# A nanobody against a Veillonella thioesterase domain

An exposed protein sheet asks a binder to cover nonpolar patches while accommodating the acidic and basic side chains between them. This case concerned such a surface, on a thioesterase domain-containing protein from an unclassified Veillonella. All structures and binding outcomes were computed by a prediction model, not measured.

Target sequence, possibly a single domain: MEHRTLLEYFQEHTSSHPFEVLHHVTLKNMSPGHVELDFHSEEQLHSNPRGDVYGGVHLSLSDYLMGLACITLGKQVTTAQINGNFVKSLPKNARIRGVSNVEHKGQSTMVTSCRLYNDMGELVYMGSGTFMVLDDLVLPELPWSLLDEE

Starting nanobody: QVQLVETGGGLVQAGGSLRLSCAASGRTSSILFTAWFRQAPGTEREFVALIFRDGSTSYADSVKGRFVISRDNDKNMAYLQMNSLKSEDTAIYYCGAVVVGEGGSGSLDDDYDYWGQGTQVTVSS

The predicted pose of the binder on its target:
Amino acid sequence: MEHRTLLEYFQEHTSSHPFEVLHHVTLKNMSPGHVELDFHSEEQLHSNPRGDVYGGVHLSLSDYLMGLACITLGKQVTTAQINGNFVKSLPKNARIRGVSNVEHKGQSTMVTSCRLYNDMGELVYMGSGTFMVLDDLVLPELPWSLLDEE
Amino acid sequence: QVQLVETGGGLVQAGGSLRLSCAASGRTSSILFTAWFRQAPGTEREFVALIFRDGSTSYADSVKGRFVISRDNDKNMAYLQMNSLKSEDTAIYYCGAVVVGEGGSGSLDDDYDYWGQGTQVTVSS
């Protein structure tokens, strides 16, 4: 009854996971091969000694975003590699919109990309990853969104 | 793959209002967000406002409370309502878009994938 869309399904099923709780992420949109989230850094959780967001946070967000994009295509995956470029520093208490896409879907591997933008529309991080396909994953038979359509 | 066209610029007296439009065409369903920037002669381009496709917005401090960004999904339009205009708001206003998915990871040397040509806003005192 609670899940009229796959987005709502994923929002509920991930909201209590330690990663989402620790990083305070909110899933904003999902479609086949594509994921968007919001992240708001908290000084005590995410900052390095100089007060900027710790670089490992960007990597962890990108891994989460890119892996989830593979899952939206009905694949259970594990990370083979990720890389990224830290384009602009993030001060404490930053707000970030992250986006990921599956760029290439192979039989045993998937190539993905990720970009993070601050609330001034500036690119702060961009990266890519390769994920190994472990198995198929059956998703509920729901639309991704009530407005996107179908 | 996406084309952006700004309209609505012009001359206005201080304290007045204008509404800018950014018309998108092509693979518009791939647009993650649309943003407005402005540039006055001899200055660097300055962020003004953005709107994500889920309706979330952000504004530069210099325009908060005076400018409102909005969108019309049916018409593939983004709007910038500019109220209480000041002479400091005189600039060329550009809309830019970031796209995702198959529609769009074209540009690798800019934060934004597509830009319009700009529309002039002149605020006289």
């Amino acid at each position: 009854m609670e899940h009229r869309t796959l987005l709502e399904y994923f929002q509920e099923h991930t909201s209590s996971h330690p990663f989402e709780v620790l990083h305070h992420v909110t899933l904003k949109n999902m479609s086949p091969g594509h994921v968007e989230l919001d992240f708001h850094s908290e000084e005590q959780l995410h900052s390095n000694p100089r007060g900027d967001v710790y670089g490992g946070v960007h990597l962890s967000l990108s891994d989460y975003l890119m892996g989830l994009a593979c899952i939206t295509l009905g694949k259970q995956v594990t990370t083979a590699q990720i890389n990224g470029n830290f384009v602009k520093s993030l001060p404490k208490n930053a707000r970030i919109r992250g986006v990921s896409n599956v760029e290439h879907k192979g039989q045993s591997t998937m190539v993905t990309s990720c970009r993070l933008y601050n609330d001034m529309g500036e690119l702060v991080y961009m990266g890519s990853g390769t994920f190994m396909v472990l198995d198929d994953l059956v998703l509920p038979e729901l639309p991704w969104s009530l407005l996107d359509e179908e | 793959q996406v084309q952006l066209v700004e309209t609505g610029g012009g001359l206005v007296q201080a304290g007045g209002s204008l509404r800018l439009s950014c018309a998108a065409s092509g693979r518009t369903s791939s647009i993650l967000f649309t943003a407005w920037f402005r540039q006055a002669p001899g200055t660097e381009r300055e962020f003004v406002a953005l709107i994500f496709r889920d309706g979330s917005t952000s504004y530069a401090d210099s325009v908060k409370g005076r400018f409102v960004i909005s969108r019309d999904n049916d018409k593939n339009m983004a709007y910038l309502q500019m109220n209480s205009l000041k002479s400091e708001d005189t600039a060329i206003y550009y809309c830019g878009a970031v796209v995702v998915g198959e529609g769009g990871s074209g540009s690798l040397d800019d934060d934004y994938d597509y830009w319009g040509q700009g529309t002039q806003v002149t605020v006289s005192s």

Nanobody numbering is sequential, not by an antibody scheme. Each mutant was compared with the parent, the best design up to that point.

## 1. F33M

For F33M, the prediction was an improvement. In the binder's CDR1, Phe33 had rested on target Tyr117 and Gly121. Methionine kept only the Tyr117 contact, while binder Leu108 gained one with target Met126. Its flexibility may have let the loops settle differently. This mutant became the parent.

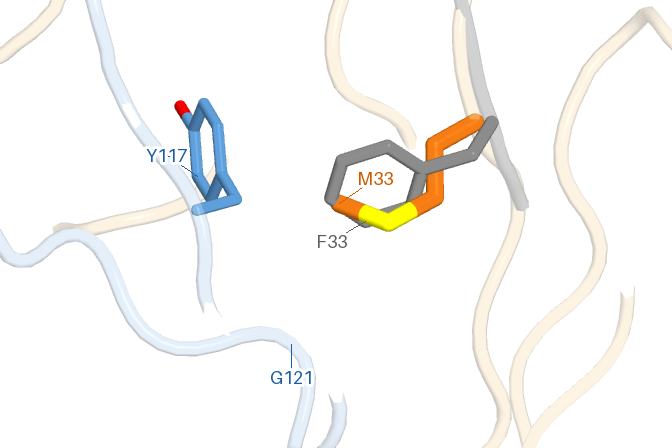
F33M beside target Tyr117 and Gly121, with the old side chain gray, the new one orange and target residues blue. Dashes in these pictures mark polar contacts in a single prediction; only those that persist from model to model count as bonds in the text.

## 2. M33K and Y112N

For M33K with Y112N, the model expected binding to fall sharply. Met33 had lain against target Tyr117, and CDR3 Tyr112 had covered target Gly121 and hydrogen-bonded to its backbone. The mutant could not be placed reliably. Both substitutions traded packing surface for polarity, and either could have been responsible.

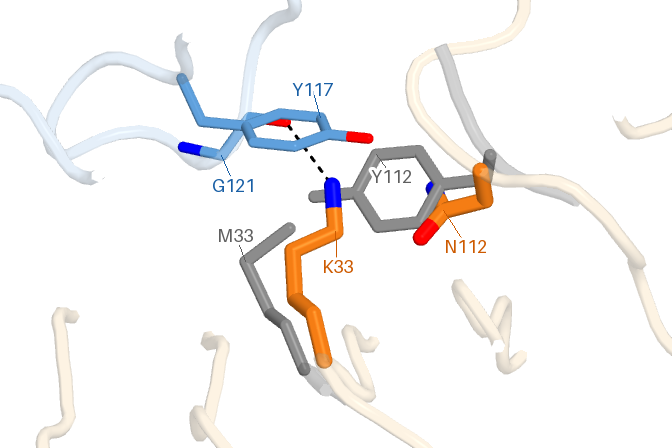
M33K and Y112N, with target Tyr117 and Gly121.

## 3. R53Y

With R53Y, the prediction suggested, the binder might well bind far less avidly. CDR2 Arg53 had formed a salt bridge with target Glu36 and a hydrogen bond with His34. No dependable complex emerged with tyrosine, which removed the charge and introduced a rigid ring.

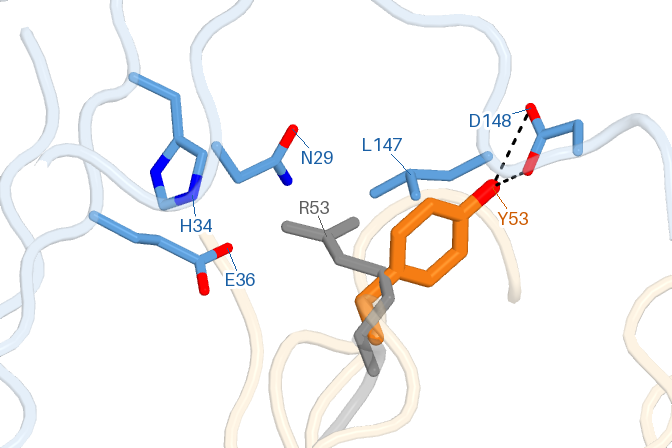
R53Y, with target Asn29, His34 and Glu36.

## 4. D54Q

The computed effect of D54Q was to weaken binding greatly. CDR2 Asp54 had paired with target Lys28 and Arg97, despite the like charge of nearby target Asp38. Glutamine, longer and neutral, left the binding orientation uncertain, suggesting that those salt bridges outweighed the repulsion.

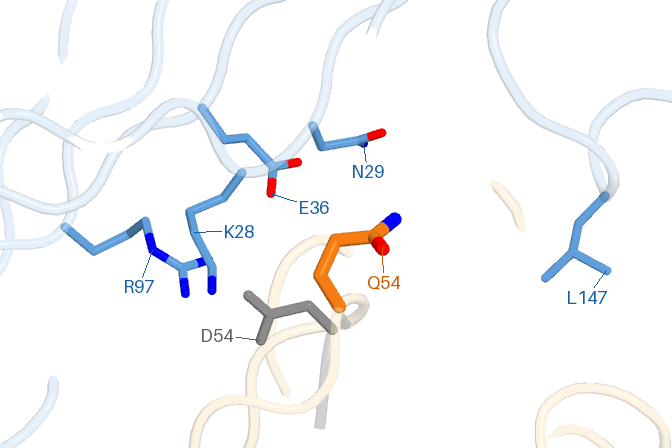
D54Q, with target Lys28, Glu36 and Arg97.

## 5. D111Y

D111Y was a predicted setback. CDR3 Asp111 had contacted target Glu122 and Leu123 and made hydrogen bonds, involving backbone atoms, with Tyr117 and Leu123. Tyrosine retained only the Glu122 contact.

Binder Leu50 gained packing on target Met120, but binder Val99 and Tyr112 lost hydrogen bonds to target Arg115 and Gly121, and Leu108 left Met126. The ring apparently offered too little in return.

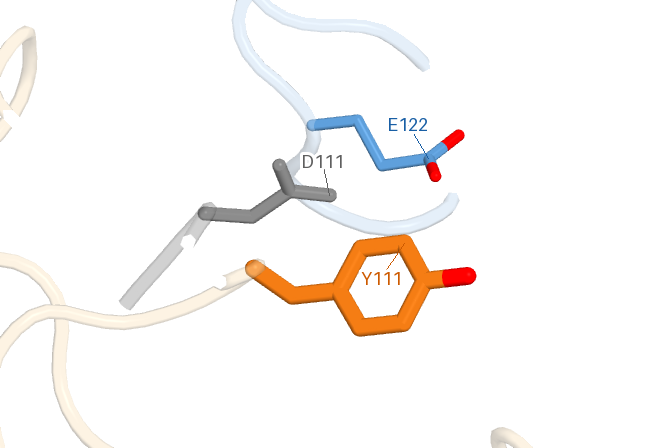
D111Y beside target Glu122, with the old binder superimposed on the new pose.

## 6. S56T and D111R

For S56T with D111R, the model expected binding to rise. In CDR2, serine had grazed target Lys28 and Arg97, and threonine also brushed Asp38 and Arg95. Arg111 gave up the aspartate's hydrogen bonds and Leu123 contact but formed a salt bridge with target Glu122.

The binder shifted, bringing its Leu32, Met33 and Leu50 against target Tyr117, Gly121 and Met120, respectively. Binder Val99, Leu108 and Tyr112 lost the same contacts as with D111Y. Charge complementarity plausibly compensated, although neither substitution was tested alone. The double mutant became the parent.

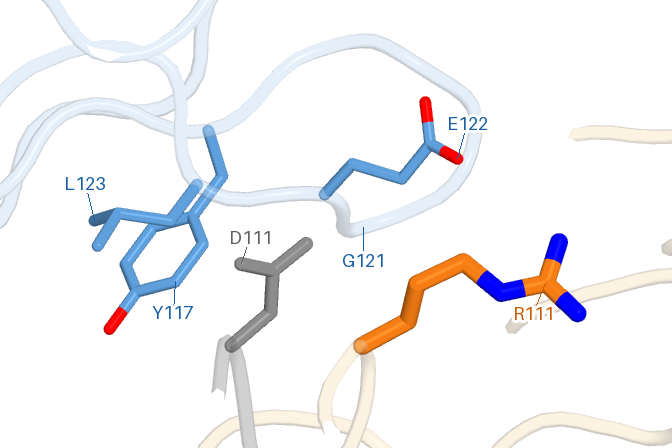
D111R, with target Tyr117, Gly121, Glu122 and Leu123.

## 7. M33F

With M33F, the binder might well bind more avidly, according to the model. Phenylalanine covered target Tyr117 and Gly121, as methionine had in this parent. Binder Leu32 lost contact with target Glu36 and Tyr117, and Arg53 lost its hydrogen bond to His34.

The contacts did not explain the gain. Since this reversed the first substitution, the preference at position 33 apparently depended on the surrounding design. The mutant became the parent, retaining Thr56 and Arg111.

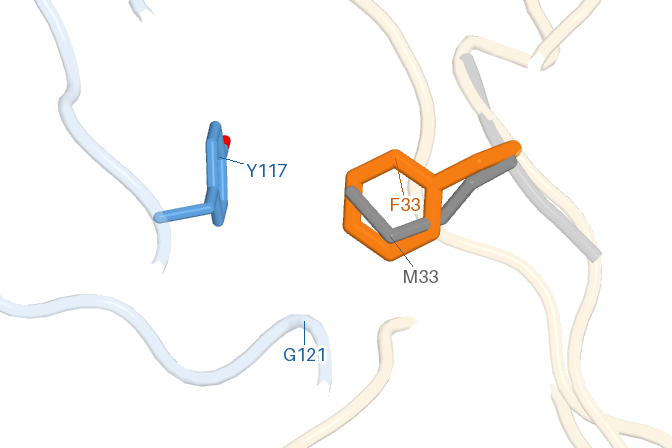
M33F, with target Tyr117 and Gly121.

## 8. F33L and T56I

What F33L and T56I did to predicted binding was weaken it severely. Leucine left target Tyr117 and only grazed Gly121. Isoleucine, having no hydroxyl, lost the hydrogen bond Thr56 made to target Lys28 in this parent and sat loosely among charged residues. New contacts from binder Leu32 to Tyr117 and Asp54 to Lys28 did not compensate. Either substitution could have carried the cost.

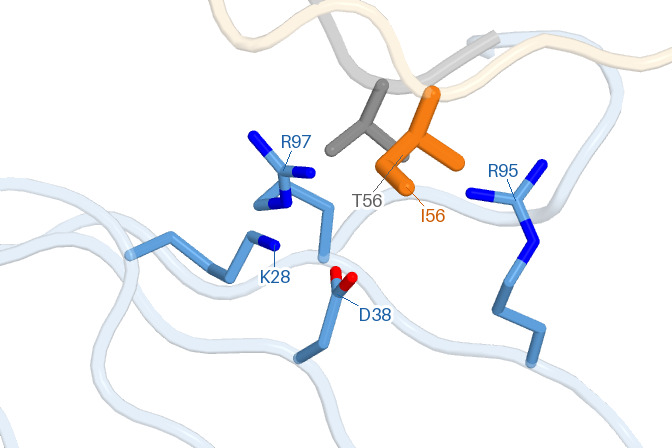
T56I, with target Lys28, Asp38, Arg95 and Arg97.

## 9. L50Y and T57E

L50Y with T57E amounted to a large predicted setback. In CDR2, Leu50 had nestled against target Met120, while Thr57 had no persistent contact. The model found no convincing arrangement for the mutant. Tyrosine may have crowded the methionine, but the added charge could also have mattered.

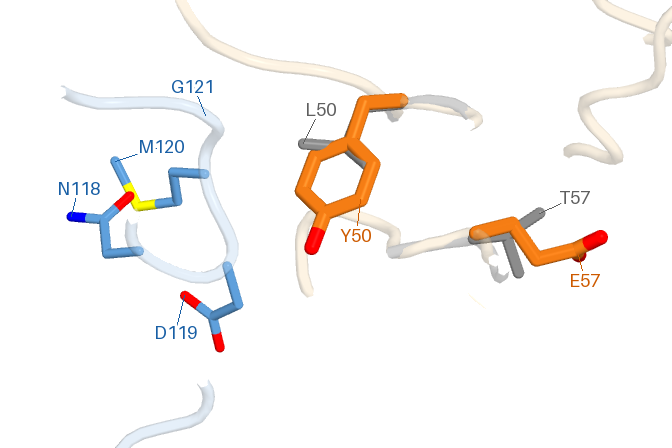
L50Y and T57E, with target Asp119, Met120 and Gly121.

## 10. F33Y and R111E

For F33Y with R111E, binding was expected to drop steeply. Tyr33 preserved the packing on target Tyr117 and Gly121 and added a hydrogen bond to the Gly121 backbone. Glu111 touched target Glu122 as arginine had, but brought like charges together.

Binder Val98 lost target Tyr117, and Tyr112 lost both its Gly121 packing and its hydrogen bond to the Met120 backbone. Repulsion may have displaced CDR3, though the new hydroxyl could also have disturbed it.

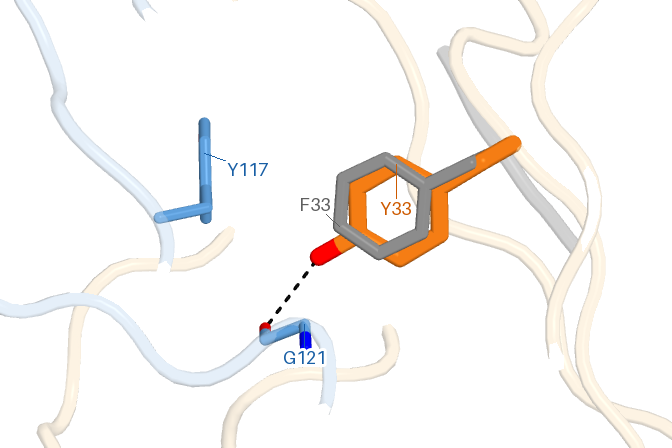
F33Y, with target Tyr117 and Gly121.

## 11. Y112T

With Y112T, the modelled binder might well hold the target far less avidly. Tyrosine had lain over target Gly121 and hydrogen-bonded to the Met120 backbone, whereas threonine merely brushed Arg115. The binder moved and its Arg111 left target Glu122, although Leu32 regained Tyr117 and Arg53 regained His34. Threonine was probably too short to anchor CDR3 here.

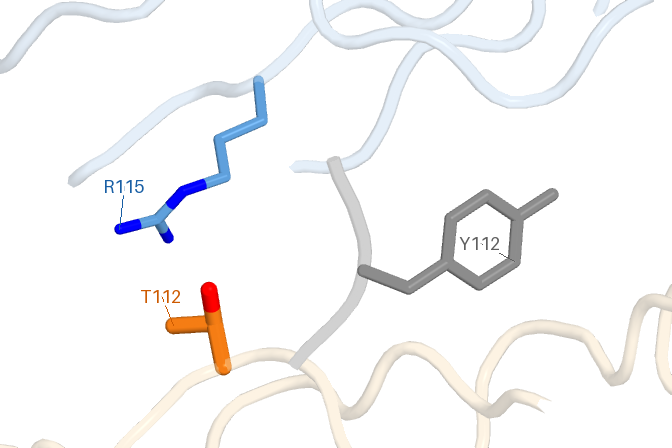
Y112T beside target Arg115, with the old binder superimposed on the new pose.

## 12. R53V

R53V left predicted binding about as it was, and the parent was kept. Valine gave up the salt bridge to target Glu36 and made no lasting contact of its own. That bridge therefore seemed dispensable in this parent. The earlier result with tyrosine may have reflected its bulk, or the different parent, more than the missing charge.

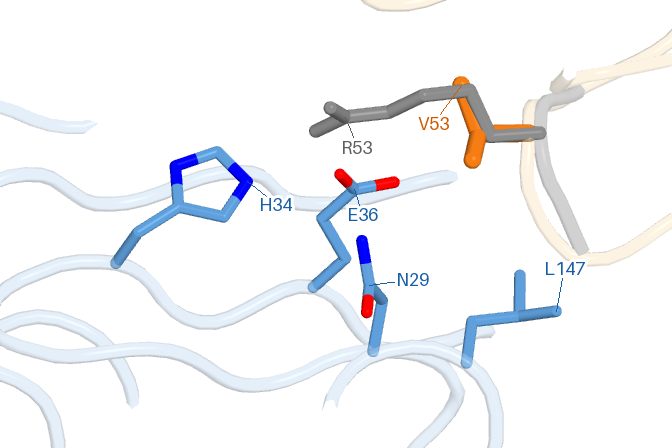
R53V, with target Asn29, His34 and Glu36.

## 13. F52Q and V100L

The prediction for F52Q with V100L was a major setback. CDR2 Phe52 had rested on target Arg97; glutamine kept that contact and added a hydrogen bond. In CDR3, Leu100 packed against target His34, which valine had only skimmed.

Binder Phe33 also reached Arg97, and Asp54 exchanged packing on target Lys28 for a salt bridge. Losing the aromatic ring may have outweighed these gains, but this mutant could not separate the substitutions.

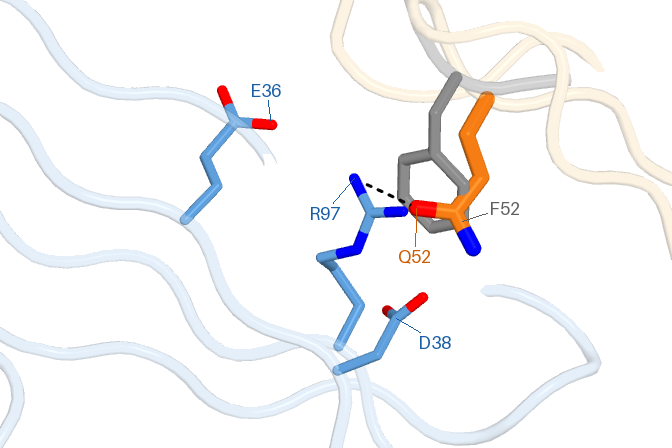
F52Q, with target Glu36, Asp38 and Arg97.

## 14. F52I

For F52I, the model expected a large fall in binding. Isoleucine still touched target Arg97. Binder Phe33 gained contact with Arg97, and Arg53 and Val100 with target His34, but Leu32 left target Val99 and Asp54 lost its packing on Lys28.

Hydrophobicity alone seemed insufficient. A flat ring can form a cation–π interaction with arginine, which neither isoleucine nor glutamine can supply.

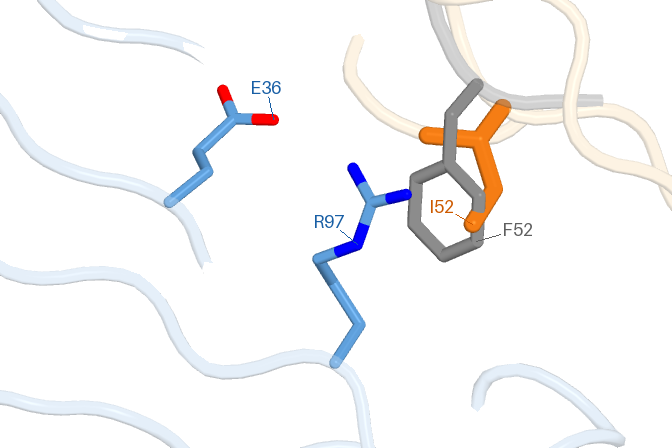
F52I, with target Glu36 and Arg97.

## 15. L50N and T57W

With L50N and T57W, the binder was predicted to bind far less avidly, and its placement became unreliable. Asparagine removed leucine's nonpolar surface beside target Met120, while tryptophan added bulk where threonine had made no steady contact. Both mutants at position 50 also altered position 57, so the cause remained unresolved.

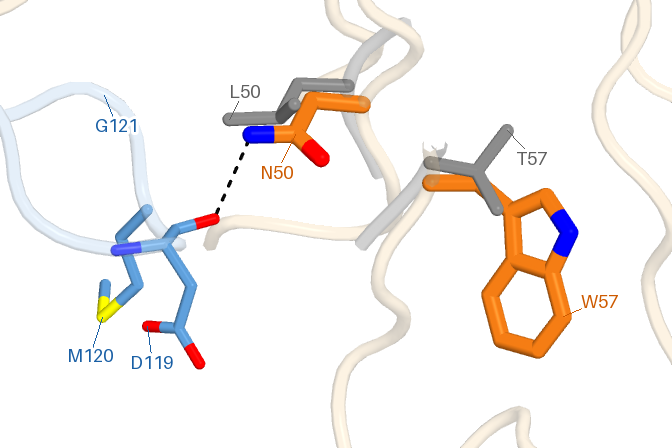
L50N and T57W, with target Asp119, Met120 and Gly121.

## What the target favored

The best design was the seventh mutant, which differed from the start only by S56T and D111R. Its interface was modelled with confidence, and its predicted binding was far better than that of the starting nanobody.

Final sequence: QVQLVETGGGLVQAGGSLRLSCAASGRTSSILFTAWFRQAPGTEREFVALIFRDGTTSYADSVKGRFVISRDNDKNMAYLQMNSLKSEDTAIYYCGAVVVGEGGSGSLDDRYDYWGQGTQVTVSS

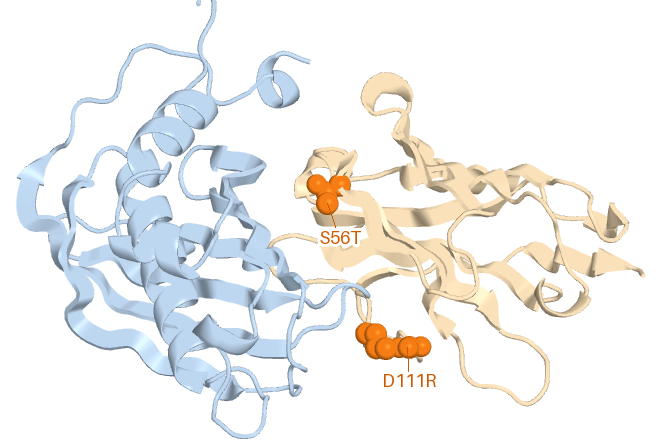
The final complex, with the target pale blue, the binder pale orange and the side chains that differ from the start as orange spheres.

The predictions favored aromatic binder residues at position 52, against target Arg97, and position 112, over target Gly121. Position 33 suited phenylalanine against target Tyr117 in the final setting, though methionine had been preferred earlier. Binder Phe47 and Leu50 on target Met120, Leu32 on Val99, Val98 on Tyr117 and Ser58 on Asp119 completed the packing, but none was varied alone.

Among polar contacts, the predictions favored an acidic binder residue at position 54, beside target Lys28 and Arg97. Thr56 near target Lys28 and Arg111 near Glu122 were favored as a pair, while position 53 tolerated valine in place of arginine.

The predictions argued against removing the rings at 52 and 112, neutralizing Asp54, or placing tyrosine at 53 or 111. Less conclusively, they disfavored an acid at 111 and changes to Leu50 and Thr57 together. An added hydrogen bond did not by itself make a design better.